Q: How does a binder grip a surface where exposed aromatic rings lie among acidic and basic side chains? That is the problem posed by this site on a DUF930 domain-containing protein from Paludibacterium paludis.

The target sequence is: MQTVLWKSVMTTVLIGITALAHADEPVKLSEAQQKRVDAAIARLKSAEDRATASAWSTAKKAAEILCGPASLRAAKKQDPSVDKVFLGDNSTESLKLVSAGRLEGRGSMRTRKGWRDMTFVCTLNPMSGKTVRVAITPTR

The starting design, a 90-residue minibinder, is: SEEARAQERERRRLARRLEELQERFDDASARFEDSHAVQEFLYNDQRELEAFLELIRRGGVTDPAEGLRQAREALEELEREVARLEAAAA

A: It has to cover the rings while giving nearby polar groups suitable partners, since burying a charge alone is costly. All structures and binding effects here come from calculation, not experiment. Each design makes its swaps on the running best and is compared with it.

Q: What does Asp26→Glu + Glu40→Gln do to the binder?

A: Asp26 hydrogen-bonds to the target's Arg110 and Trp115. Glu40 lies against target Phe86 and forms a salt bridge with Lys60, close to the like charge of Glu64. The design comes out behind in the prediction, with no reliable placement on the target. Extra length at 26 or altered bonding at 40 could be responsible.

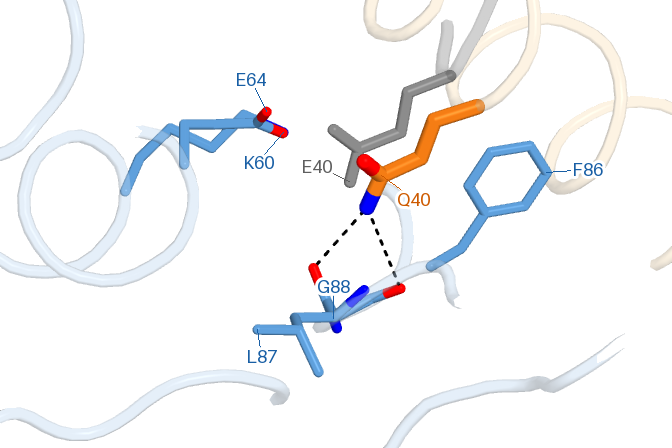
Glu40→Gln near Lys60, Glu64 and Phe86, with the old side chain in gray, the new one in orange and target residues in blue. Throughout, dashed lines are the polar contacts of just the one model drawn; the text counts only contacts that most of the models share.

Q: And Ser29→Trp + Arg47→Thr?

A: Binder Ser29 hydrogen-bonds to target Arg110, and binder Arg47 pairs with target Asp117. Computed binding goes down sharply, and the docking is uncertain. Threonine cannot replace the salt bridge and tryptophan is far bulkier than serine, so either may contribute.

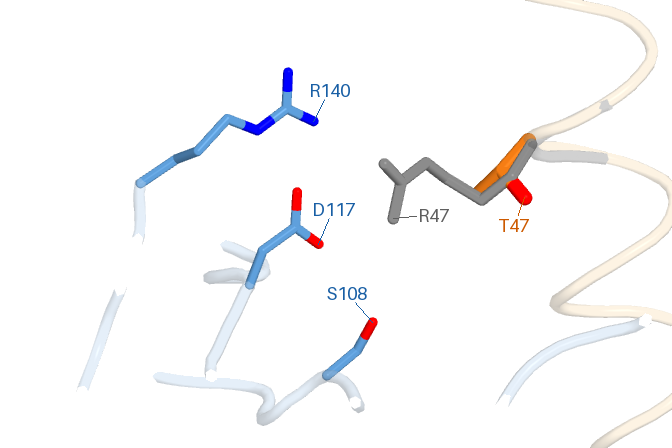
Arg47→Thr near target Ser108 and Asp117, with the variant laid onto the earlier pose.

Q: What about Glu40→Tyr alone?

A: This replaces the carboxylate beside the target's Lys60, Glu64 and Phe86. The predicted effect is strongly negative, leaving no dependable structure of the complex. A ring might seem a natural partner for Phe86, but it probably fits poorly between the charged neighbors.

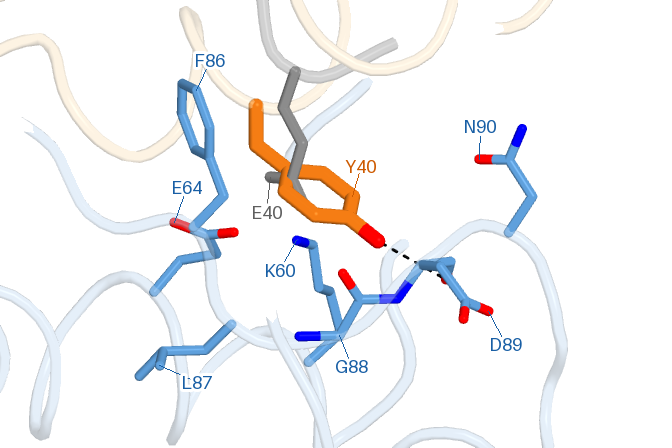
Glu40→Tyr beside target Lys60, Glu64 and Phe86.

Q: How does reversing the charge with Glu40→Arg fare?

A: The glutamate is attracted by target Lys60 and repelled by Glu64. With arginine, predicted affinity falls steeply and the binder finds no clear position. Any attraction to Glu64 may be outweighed by crowding and by repulsion from Lys60.

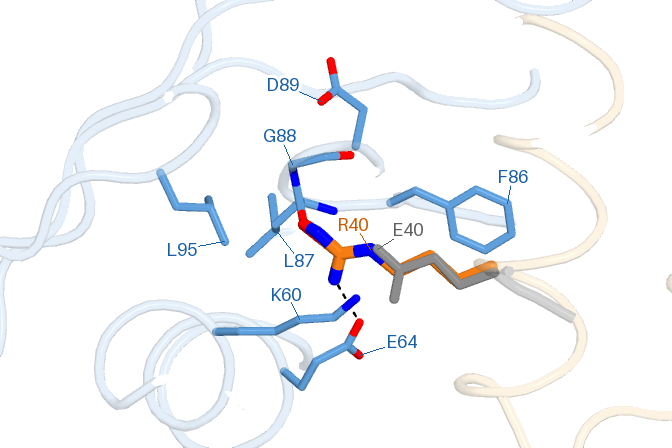
Glu40→Arg among target Lys60, Glu64, Phe86 and Asp89.

Q: What happens with Glu40→Ala + Arg47→His + Arg84→His?

A: Binder Glu40 and Arg47 make the salt bridges to target Lys60 and Asp117, while binder Arg84 only grazes target Met1. This design comes out far behind in the prediction, and its contacts cannot be trusted. Giving up both bridges is a plausible cause, though no single swap can be blamed.

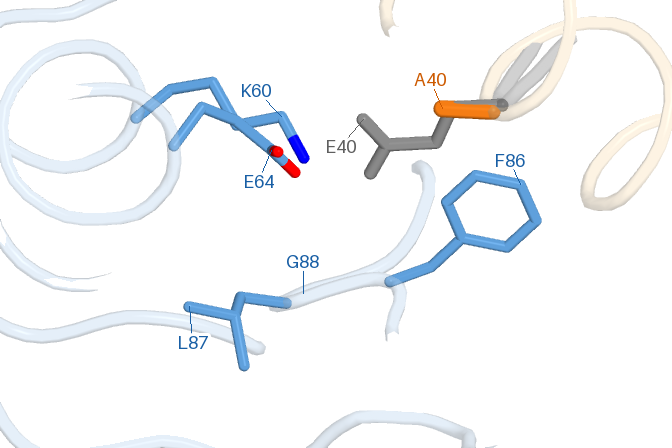
Glu40→Ala near target Lys60, Glu64 and Phe86, overlaid on the earlier pose.

Q: And Glu40→Ala + Leu42→Asn + Asn44→Glu?

A: Alongside Glu40's pairing with target Lys60, Leu42 brushes target Thr3 and Asn44 rests against target Asp89. Computed binding goes down a long way, with no settled arrangement. Alanine offers Lys60 no partner, and glutamate at 44 would bring an acid next to an acid; both could matter.

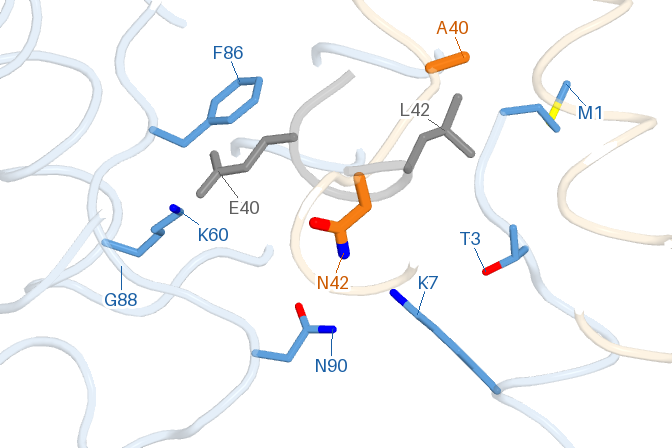
Glu40→Ala and Leu42→Asn near target Thr3, Lys60 and Phe86, overlaid on the earlier pose.

Q: What does Arg47→Gln do by itself?

A: It removes the charge that pairs with target Asp117. Predicted affinity falls greatly, and the binding mode becomes unclear. Glutamine is polar but shorter and neutral. Together with the threonine and histidine designs, this suggests that the position needs a long, positive side chain.

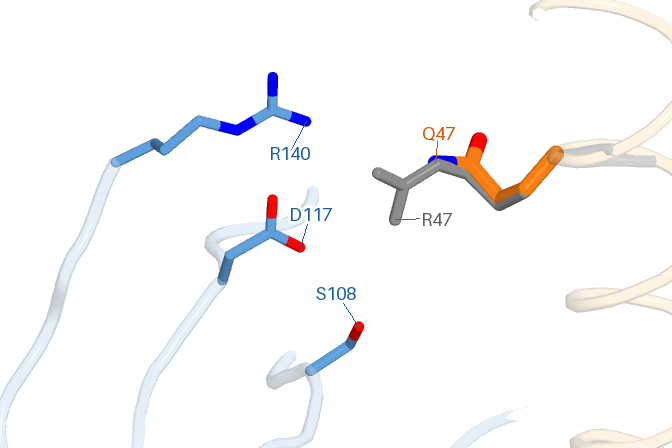
Arg47→Gln near target Ser108 and Asp117, shown on the earlier pose.

Q: How about Glu20→Arg + Ala30→Arg + Tyr43→Phe?

A: On the binder's first helix, Glu20 has no lasting target contact and Ala30 just reaches target Arg110. On the second, Tyr43 sits against target Phe86, Ser108 and Trp115, hydrogen-bonding to the serine. The predicted effect is strongly positive, and this becomes the running best.

Phe43 keeps those neighbors without the hydrogen bond. Arg30 forms a salt bridge with target Asp83 and lies along Arg110 despite their like charges, while Arg20 stays uninvolved. Binder His36 and Ala37 gain backbone hydrogen bonds to target Asp49, and Ala37 meets target Ala53. The helix may seat better, but the credit cannot be divided among the swaps.

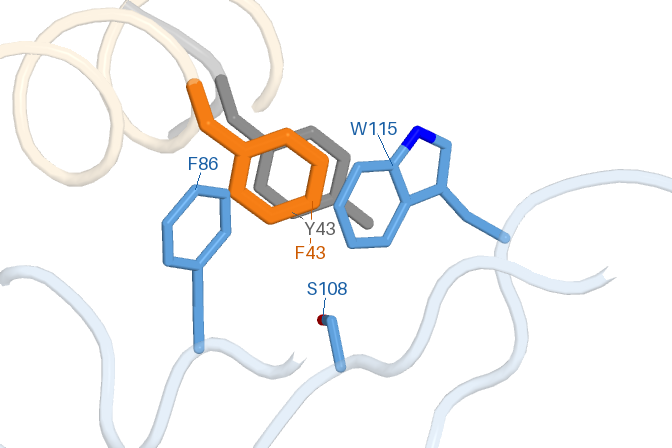
Tyr43→Phe against target Phe86, Ser108 and Trp115.

Q: What follows from Phe43→Met?

A: Phe43 covers the patch formed by the target's Phe86, Ser108 and Trp115. Computed binding goes down heavily, and no convincing complex emerges. Methionine is hydrophobic too, so the patch probably favors the flat, rigid ring that phenylalanine and tyrosine share.

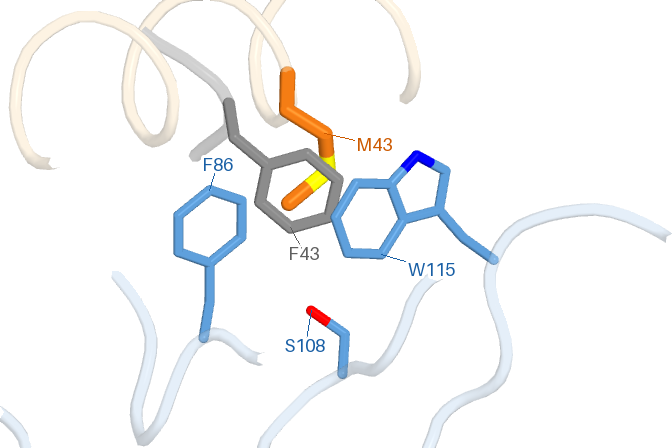
Phe43→Met beside target Phe86, Ser108 and Trp115.

Q: What about Glu19→Arg + Glu40→Asn?

A: Binder Glu19 makes no steady contact, and Glu40 still sits by target Lys60, Glu64 and Phe86. Predicted affinity rises, so both swaps are carried forward.

Asn40 hydrogen-bonds to Lys60 and Glu64 alike and stays against Phe86, although binder Glu48 no longer packs against target Asn90. An amide can both donate and accept hydrogen bonds, which likely suits these opposite charges and relieves the repulsion. The earlier glutamine may have been too long, but it came with another swap on a different background. Arg19 has no steady partner, yet could help through overall charge.

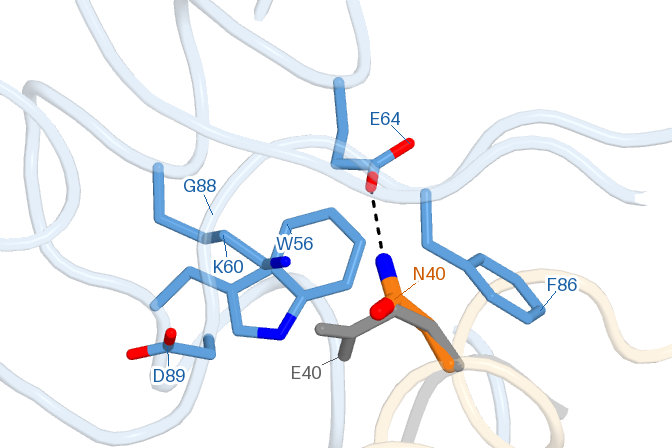
Glu40→Asn near target Lys60, Glu64 and Phe86.

Q: And Phe41→Arg?

A: Phe41 leans on Gln2 and Thr3 at the start of the target chain. The swap comes out ahead in the prediction and joins the running best. Arg41 forms a salt bridge with the target's Glu48, and binder Val38 gains contact with target Asp49, while Ala37 loses Ala53. Pairing with an acidic helix is probably worth more than resting on a chain end that may be mobile.

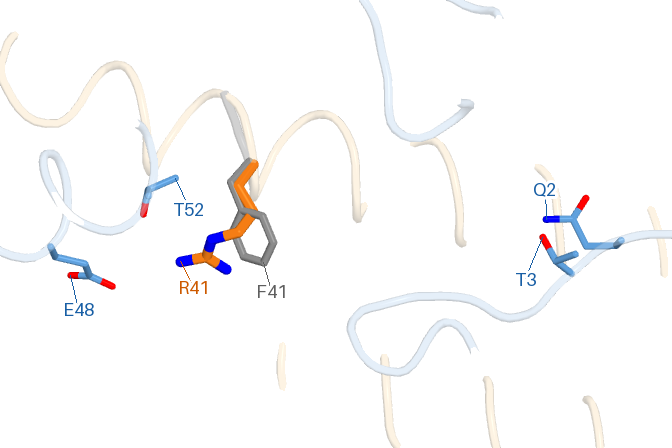
Phe41→Arg with target Gln2, Thr3, Glu48 and Thr52.

Q: What do Ser35→Asn + Asp45→Ser change?

A: Ser35, in a binder loop, makes a backbone hydrogen bond with target Asp49, and Asp45 hydrogen-bonds to target Asn90. Computed binding is about level, so the running best stays. Both new residues only skim those partners. Binder Ala37 regains target Ala53, while binder Ala74 loses target Trp6. The hydrogen bonds may be worth little, or the changes may offset each other.

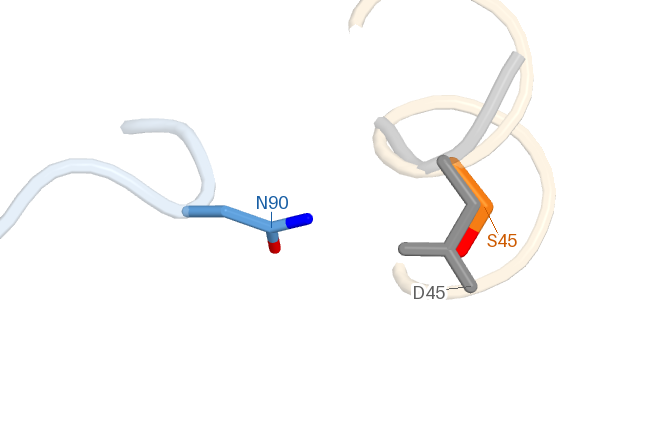
Asp45→Ser next to target Asn90.

Q: And Arg30→Lys + Ser35→Lys?

A: In the running best, Arg30 lies along target Arg110, no longer showing the Asp83 bridge, and Ser35 bonds to target Asp49. Predicted affinity is essentially unchanged, and neither swap is kept. Lys30 still rests on Arg110, while Lys35 has only glancing contact with target Ser46 and Asp49. Either long basic residue seems acceptable at 30, and position 35 again looks tolerant.

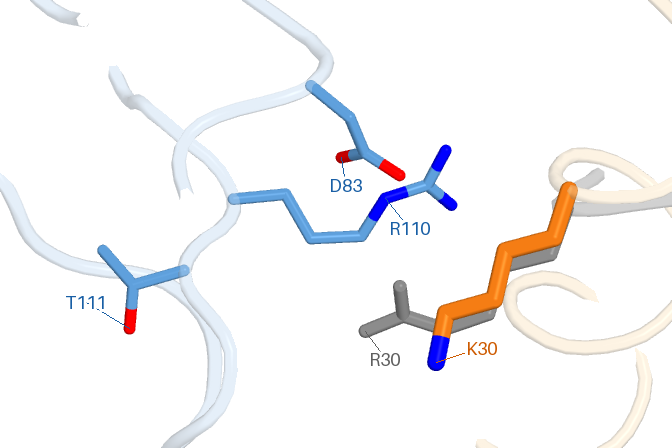
Arg30→Lys near target Asp83, Arg110 and Thr111.

Q: What does Glu48→Phe do on the binder?

A: That glutamate hydrogen-bonds to target Asn90. The predicted effect is large and negative, with the binder's placement left in doubt. Phenylalanine cannot make that bond, and its bulk may crowd the nearby start of the target chain.

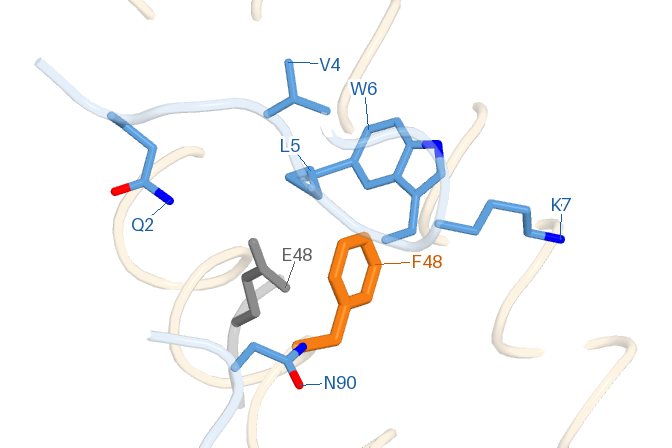
Binder Glu48→Phe near target Val4, Trp6 and Asn90, overlaid on the earlier pose.

Q: How does Ser29→Trp + Arg84→Tyr turn out?

A: Ser29 hydrogen-bonds to target Arg110, and binder Arg84 now has a salt bridge to target Glu48. The design comes out far behind in the prediction. Trp29 presses against the target's Lys84, Arg110 and Trp115, and binder His36 gains a hydrogen bond to Lys84, but Tyr84 hardly reaches Glu48. The added contact apparently fails to repay the lost polar pairings, though the swaps cannot be separated.

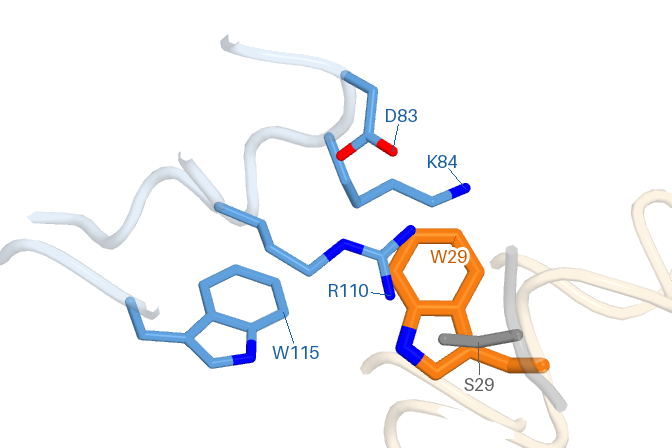
Ser29→Trp among target Asp83, Lys84, Arg110 and Trp115.

Q: What about Ser29→Glu + Ala74→Val + Glu77→Met?

A: Ser29 bonds to target Arg110. On the binder's third helix, Ala74 touches target Trp6 and Glu77 has no regular partner. Predicted affinity falls sharply. Glu29 forms a salt bridge with Arg110 and contacts target Lys84 and Phe86, while Val74 and Met77 hold no steady contacts. Binder Val38 loses target Asp49, and Ala37 regains Ala53. These contacts do not clearly explain so large a drop.

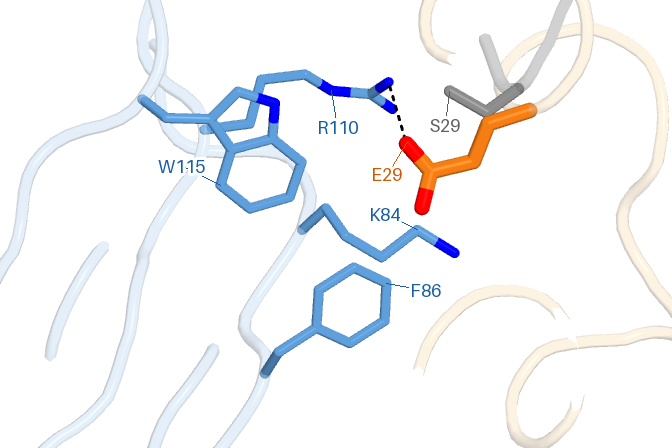
Ser29→Glu near target Lys84, Phe86, Arg110 and Trp115.

Q: Which design is best overall?

A: The one carrying Glu19→Arg + Glu20→Arg + Ala30→Arg + Glu40→Asn + Phe41→Arg + Tyr43→Phe. It comes out far ahead of the start in the prediction, with a confidently modelled interface.

Its sequence is: SEEARAQERERRRLARRLRRLQERFDDASRRFEDSHAVQNRLFNDQRELEAFLELIRRGGVTDPAEGLRQAREALEELEREVARLEAAAA

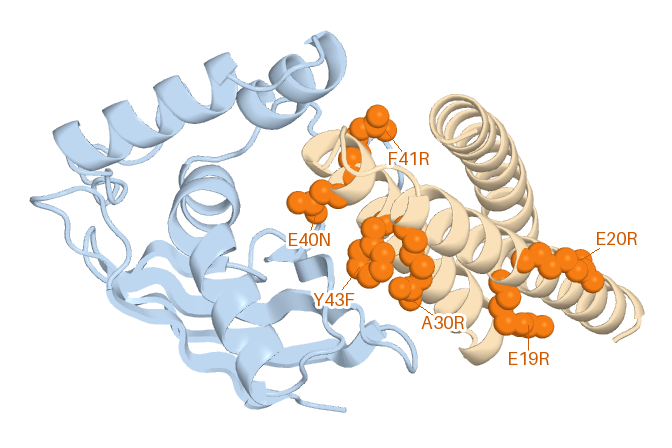
The final complex, with the target in pale blue, the binder in pale orange and side chains that differ from the start as orange spheres.

Q: What does this target want from a binder?

A: The predictions favor an interface carried by the binder's second helix. Position 43 takes an aromatic ring against target Phe86 and Trp115. Position 40 takes a compact polar group, with asparagine serving both Lys60 and Glu64. Arginines at 41 and 47 meet the target's Glu48 and Asp117, and glutamate at 48 bonds to target Asn90.

Around that core, the favored design sets binder residues 35 to 38 against target Asp49, and keeps Asp26 on target Trp115, Ser29 on target Arg110 and Arg84 on target Glu48, though those three are only changed in combination. Positions 30, 35 and 45 appear to allow some variation.

The predictions argue against tyrosine or arginine at 40, a flexible chain at 43, a neutral residue at 47 and a bulky hydrophobe at 48. Enlarging 29 also looks risky: every design that does so has lower computed binding, even when it gains contacts.